Nanobody mutations against an Acetobacterium GNAT family N-acetyltransferase

Target sequence: MGDIMETIHEGKNKFYIGADEDDPIAQVNFSLENENKIVIEHVYVSRELREQGIGKILVEKMVDYAREEHKKITSRCSYADEILTKNKEYADIYEQQ

Starting nanobody, numbered sequentially along the chain: QVQLVESGGGLVQAGDSLRLSCAASGLTSSILLMGWFRQAPGREREFVASITWGGPGTYGTDSVKGRFAISRDNAKNTMYLQMNSLKPEDTAVYYCAALDTYSKRKTYNYWGQGTQVTVSS

Predicted complex (target, then binder):
Amino acid sequence: MGDIMETIHEGKNKFYIGADEDDPIAQVNFSLENENKIVIEHVYVSRELREQGIGKILVEKMVDYAREEHKKITSRCSYADEILTKNKEYADIYEQQ
Amino acid sequence: QVQLVESGGGLVQAGDSLRLSCAASGLTSSILLMGWFRQAPGREREFVASITWGGPGTYGTDSVKGRFAISRDNAKNTMYLQMNSLKPEDTAVYYCAALDTYSKRKTYNYWGQGTQVTVSS
């Protein structure tokens, strides 16, 4: 059984799923507000694949990345905000704006 | 070669249950999702439910939530759709499908032949 996190690739200021960083099936774009804080800017999922959990997988990847980097996470994306607010497991690193 | 074979369809009465199976062979590590779709006569094929292949998570469309449950048996490479409290509007051909992360169309690119489910009142 493969690990779904292995299907996620790192690109320039993003993580993505697909063969092509410039034309992905799905991606999450982020920026650094400062050396200690990551900002989720946008979550994109291909139209026909929306509402099937792919976007949540990408937000979870962002949490894993923030923890590995010892950084806090915030968001300018309402989709990501909803996921991060809903799950208390993220309260230690999520800084709601 | 990825091959998907559905089974378990049939004719039942409203309120009955059926369990559909999708036997998969040739799956690779690049398969991201498997899913169930259905198509009633004269209608477009619609998404029913999906399961991540190798990670946590299942998702189902609103019209079947609470009635249908998707699952998998990793040892048999088989996906299931448990359909409870069936209604006449669930009548359709049911297809299993798989999504390869390398799909250039950015949608499910492997499909089974379909299995007929007919629910009479």

All structures and binding effects here were predicted, not measured, and may be mistaken.

Candidate 1. Trp53 to Tyr, Thr101 to Gln and Lys106 to Val had a strongly negative predicted binding outlook against the starting design. No reliable pose emerged. Trp53 had rested on target Met1, and Thr101 on target Thr7 and Ile17. Lys106 had formed a salt bridge with target Asp23, which valine could not replace.

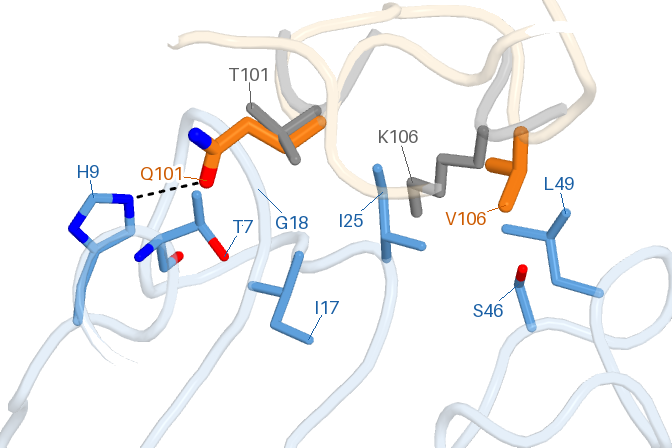
Lys106 to Val and Thr101 to Gln near target Thr7, Ile17, Ile25 and Ser46, with old side chains gray, new ones orange and target residues blue. Each close-up shows one of several predicted models, with close polar atoms joined by dashes; the text follows the consensus of the predictions, so the two can differ.

Candidate 2. With Ser50 to Asp and Tyr59 to Thr, both in CDR2, the modelled hold loosened greatly, leaving no dependable pose. Ser50 had grazed target Gln52, while Tyr59 had covered target Gln52 and Gly53. Losing that ring or burying a charge could have been responsible.

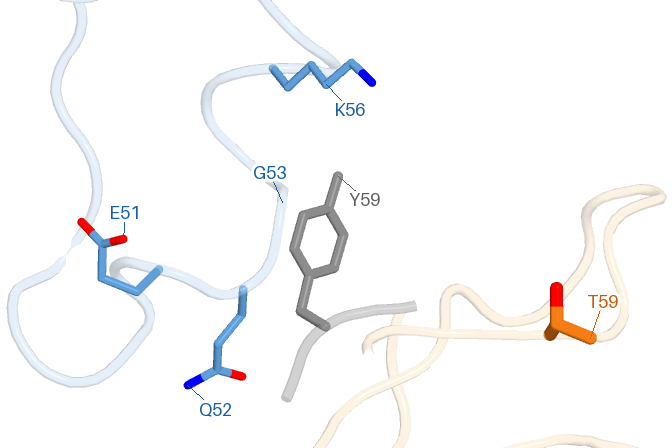
Tyr59 to Thr, overlaid on the earlier pose, near target Glu51, Gln52 and Gly53.

Candidate 3. Introduced into the running best, Ser29 to Leu and Gly54 to Val produced essentially no change in predicted binding. Both new side chains reached target Met1 and Gly2. Val54 packed against target Ile4 but lacked glycine's backbone hydrogen bond to it, perhaps an even trade. Neither was kept.

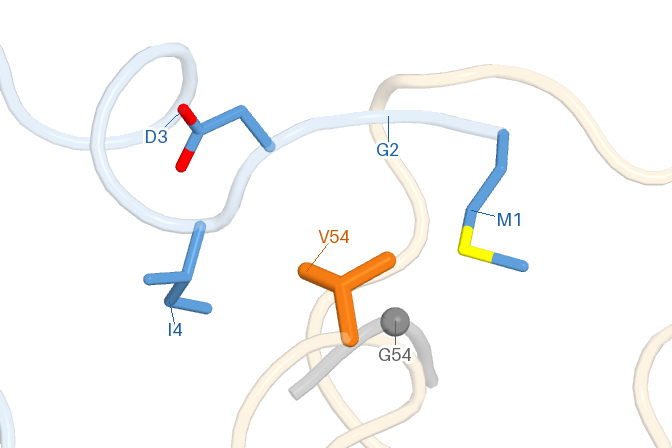
Gly54 to Val beside target Met1 through Ile4.

Candidate 4. With Leu33 to Asn, Gly54 to Tyr and Thr101 to Trp in place, the binder was expected to bind worse. Asn33 exchanged packing on target Ile54 for a hydrogen bond to the target's Gln52 backbone. Tyr54 lost the bond to target Ile4, and Trp101 spread onto target His9 and Gly18. The added aromatic surface apparently did not repay the losses.

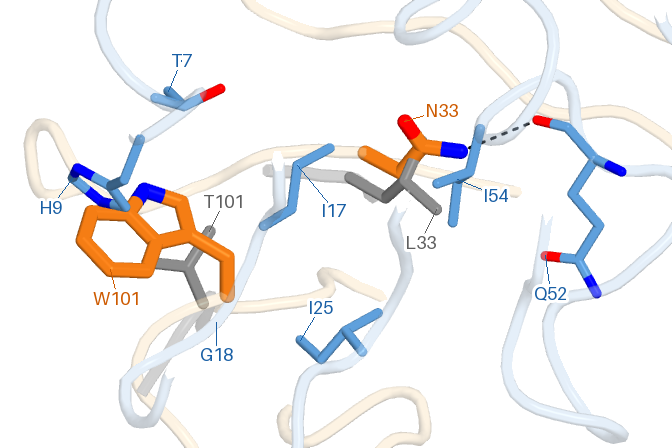
Thr101 to Trp and Leu33 to Asn near target His9, Ile17, Gln52 and Ile54.

Candidate 5. According to the prediction, Thr52 to Leu, Thr101 to Val and Thr107 to Glu made the binder far better at holding the target. All were carried forward. Each site actually lost contacts: Leu52 kept only target Ile4, Val101 only target Ile17, and Glu107 gave up threonine's hydrogen bond to target Glu48. Elsewhere, binder Ser50 and Tyr102 gained hydrogen bonds to target Gln52 and His9, respectively, so the benefit may have been indirect.

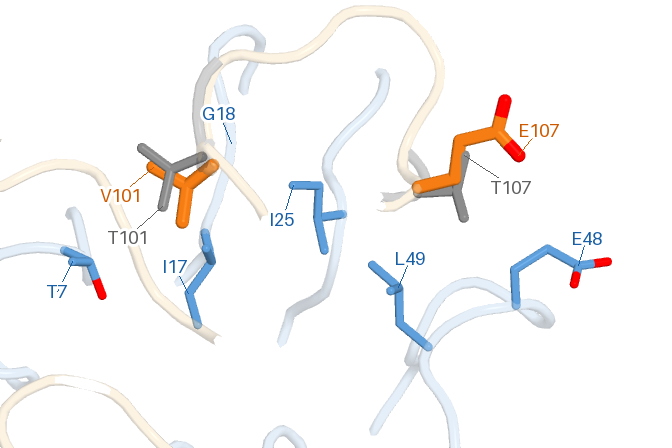
Thr101 to Val and Thr107 to Glu near target Ile17, Glu48 and Leu49.

Candidate 6. Owing to Leu32 to Phe, Gly54 to Arg and Val101 to Thr, the modelled complex weakened sharply. Phe32 traded target Ile54 for Thr7, Thr101 moved from target Ile17 to Thr7, and Arg54 made a backbone hydrogen bond with target Ile4. Binder Leu33 came off target Gln52. These modest changes did not explain so large a drop.

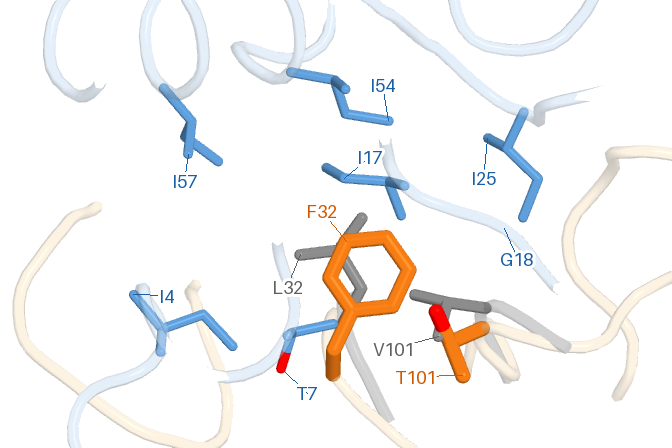
Leu32 to Phe and Val101 to Thr near target Ile4, Thr7, Ile17 and Ile54.

Candidate 7. For Leu32 to Phe, Lys104 to Arg and Tyr108 to Trp, the predicted outlook was about neutral. Phe32 retained leucine's contacts with target Ile4, Ile17 and Ile54 and added Ile57. Arg104, like lysine, found no stable partner. Trp108 preserved the hydrogen bond to target Gln52 but lost packing there and on Leu49. Candidate 5 remained the running best.

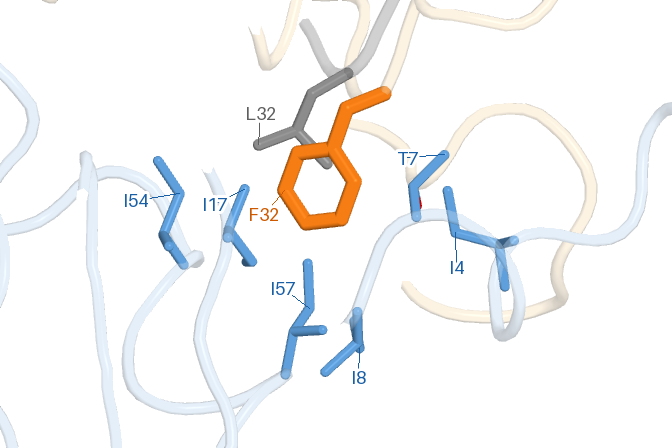
Leu32 to Phe among target Ile4, Ile17, Ile54 and Ile57.

Candidate 8. With Gly54 to Asp and Tyr102 to Asn, the computed hold slackened considerably. Asp54 hydrogen-bonded to the backbone of target Asp3, though this put like charges close together. Asn102 only brushed target Ala19, whereas tyrosine had bonded to target His9 and covered Gly18 and Ala19. Either change might have been costly.

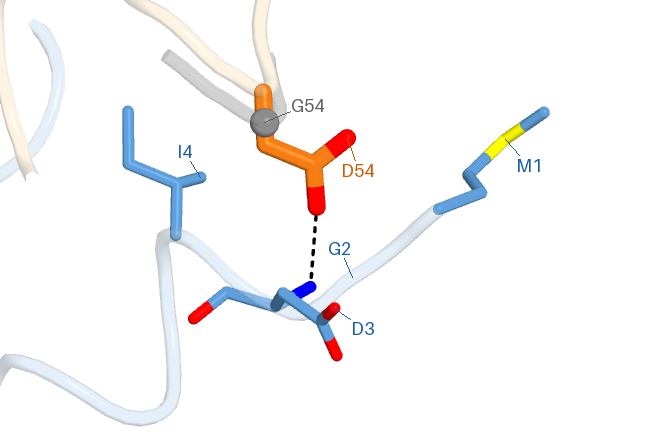
Gly54 to Asp beside target Gly2, Asp3 and Ile4.

Candidate 9. Added to the running best, Leu52 to Pro and Val101 to Thr produced a gain in predicted binding, and both were kept. Pro52 lay against target Ile57 instead of Ile4. Thr101, the starting residue restored, exchanged packing on target Ile17 for a backbone hydrogen bond with target Gly18. Threonine had also featured in candidate 6, so proline or the combination may have mattered.

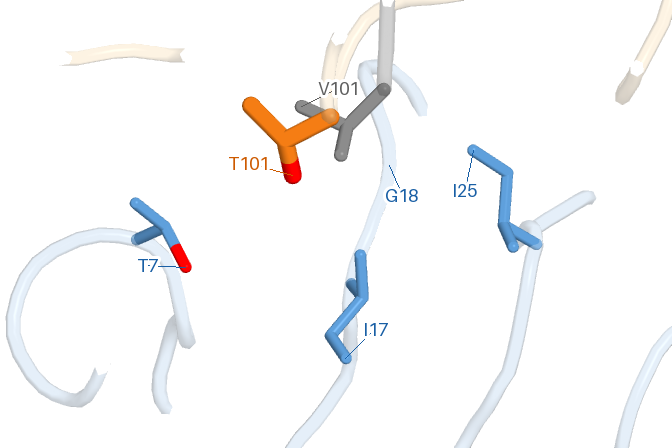
Val101 to Thr near target Thr7, Ile17 and Gly18.

Candidate 10. Carrying Leu32 to Arg, Gly55 to Thr and Tyr59 to Phe, the binder was expected to bind much worse, and it had no trustworthy pose. Arginine put a charge where leucine had met three target isoleucines. Phenylalanine lacked the hydroxyl of Tyr59, which had hydrogen-bonded to target Glu51. Gly55 had only skimmed target Ile4.

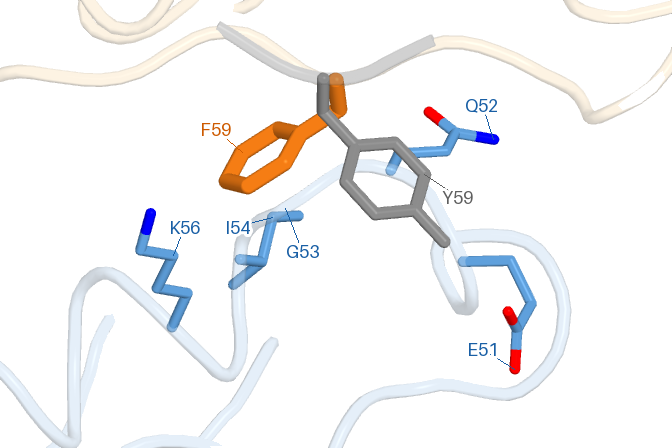
Tyr59 to Phe, superimposed on the earlier pose, near target Glu51, Gln52 and Gly53.

Candidate 11. In the prediction, Leu99 to Arg and Tyr102 to Thr made the binder far worse at holding the target, with no convincing pose. Leu99 had packed against target Leu49, a nonpolar contact probably ill suited to arginine. Threonine was likely too short to replace tyrosine against target His9, Gly18 and Ala19.

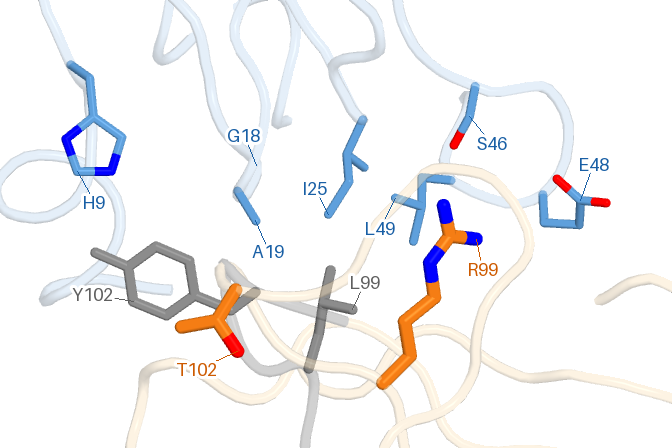
Tyr102 to Thr and Leu99 to Arg near target His9, Ala19 and Leu49.

Candidate 12. Through Leu32 to Tyr and Thr101 to Leu, the computed complex became much weaker. Tyr32 lost steady contact with the target isoleucines, perhaps because its hydroxyl suited them poorly. Leu101 reached target Ile4 and Ile17 but lost the backbone bond to Gly18, and neighboring binder Tyr102 lost its bond to target His9.

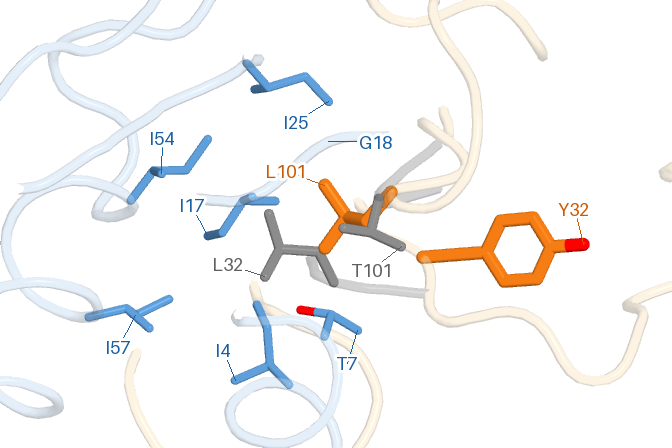
Thr101 to Leu and Leu32 to Tyr near target Ile4, Ile17, Gly18 and Ile54.

Candidate 13. Lys104 to Arg and Tyr108 to Trp had a positive predicted outlook, and this became the running best. Where lysine had lacked a partner, Arg104 packed on target Ala19 and formed a salt bridge with target Asp20. Trp108 left target Leu49 but kept the bond to Gln52. The pair had been neutral in candidate 7, alongside Phe32, Leu52 and Val101, so its benefit seemed to depend on context.

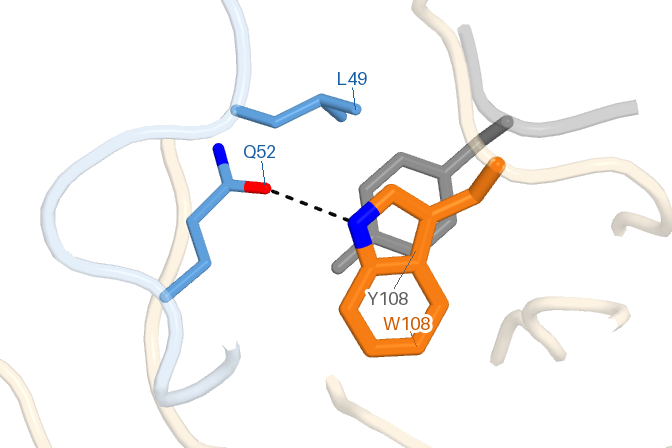
Tyr108 to Trp beside target Leu49 and Gln52.

Candidate 14. With Leu33 to Ile, Gly54 to Ala and Leu99 to Glu, the predicted grip loosened drastically, and no pose was reliable. Both leucines had packed on target Ile54, Leu33 also on Ile57, while Gly54 had made only glancing contact. A charge against this hydrophobic patch was a plausible cause, though not isolated.

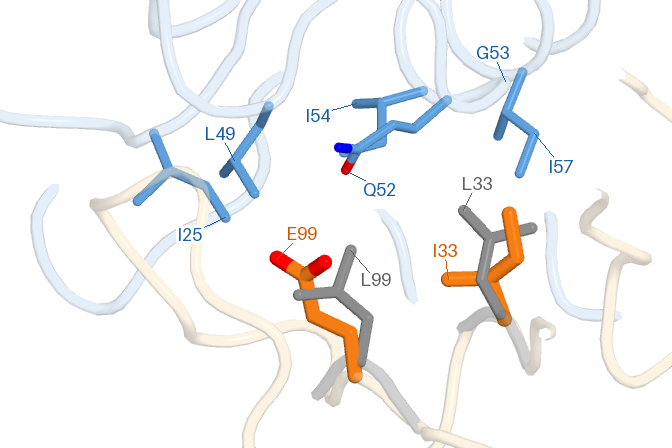
Leu33 to Ile and Leu99 to Glu, overlaid on the earlier pose, near target Leu49, Ile54 and Ile57.

Candidate 15. Introduced together, Ser29 to His, Trp53 to Thr and Thr58 to Gln produced a large loss in predicted binding. His29 grazed target Ile4, and Thr53 lost tryptophan's light contact with the target's N-terminus. Gln58 touched target Gly53 instead of bonding through its backbone to Lys56. The pose shifted and binder Leu32 left target Ile4 and Ile8, possibly the greater cost.

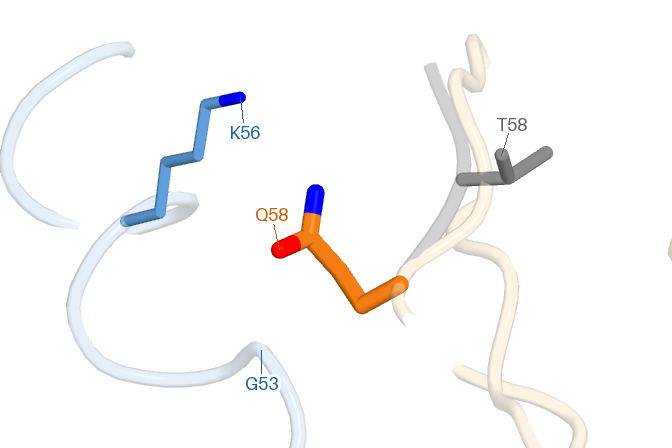
Thr58 to Gln near target Gly53 and Lys56, with the old binder laid onto the new pose.

Candidate 16. With Leu32 to Trp and Trp108 to Leu in place, the binder was expected to bind far worse, and no credible pose was found. Tryptophan may have been too bulky for leucine's place among the target isoleucines, and Leu108 could not supply a side-chain hydrogen bond to target Gln52.

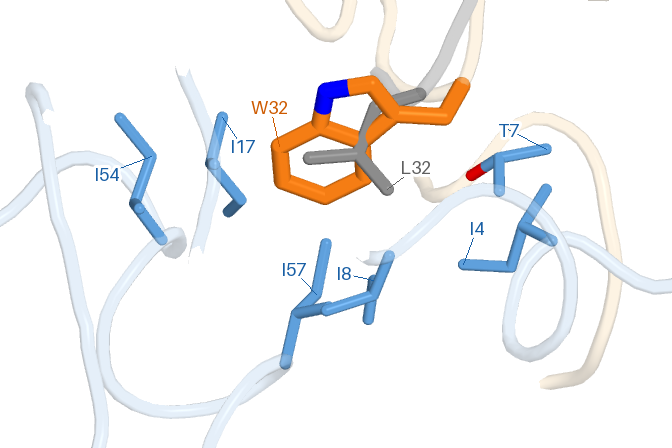
Leu32 to Trp, superimposed on the earlier pose, among target Ile4, Ile8, Ile17 and Ile57.

Candidate 13 was the overall best, with a confidently modelled interface and far better predicted binding than the start. It carried Thr52 to Pro, Lys104 to Arg, Thr107 to Glu and Tyr108 to Trp.

Final sequence: QVQLVESGGGLVQAGDSLRLSCAASGLTSSILLMGWFRQAPGREREFVASIPWGGPGTYGTDSVKGRFAISRDNAKNTMYLQMNSLKPEDTAVYYCAALDTYSRRKEWNYWGQGTQVTVSS

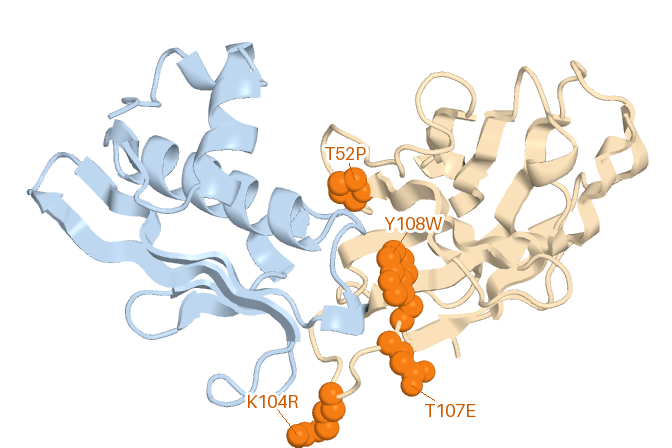
The final complex, with the target pale blue, the binder pale orange and side chains that differ from the start as orange spheres.

The predictions favored moderately sized nonpolar side chains against target Ile4, Ile8, Ile17, Ile54 and Ile57, supplied by binder Leu32, Leu33, Pro52 and Leu99. Around target Glu51 and Gln52, they favored hydrogen bonding from binder Ser50, Tyr59 and Trp108, with framework Phe37 and Phe47 packed alongside. In CDR3, they favored small, polar Thr101 bonding to target Thr7, His9 and Gly18, aromatic Tyr102 against His9, and positive Arg104 facing Asp20. Glu107 arrived with the largest gain, but its role remained unclear.

The predictions disfavored designs with charge at binder positions 32, 50 or 99, tyrosine or tryptophan at 32, or smaller residues at 53, 59, 102 or 108. No replacement of binder Gly54 accompanied a gain. Because mutations always came in groups, these preferences remained inferences.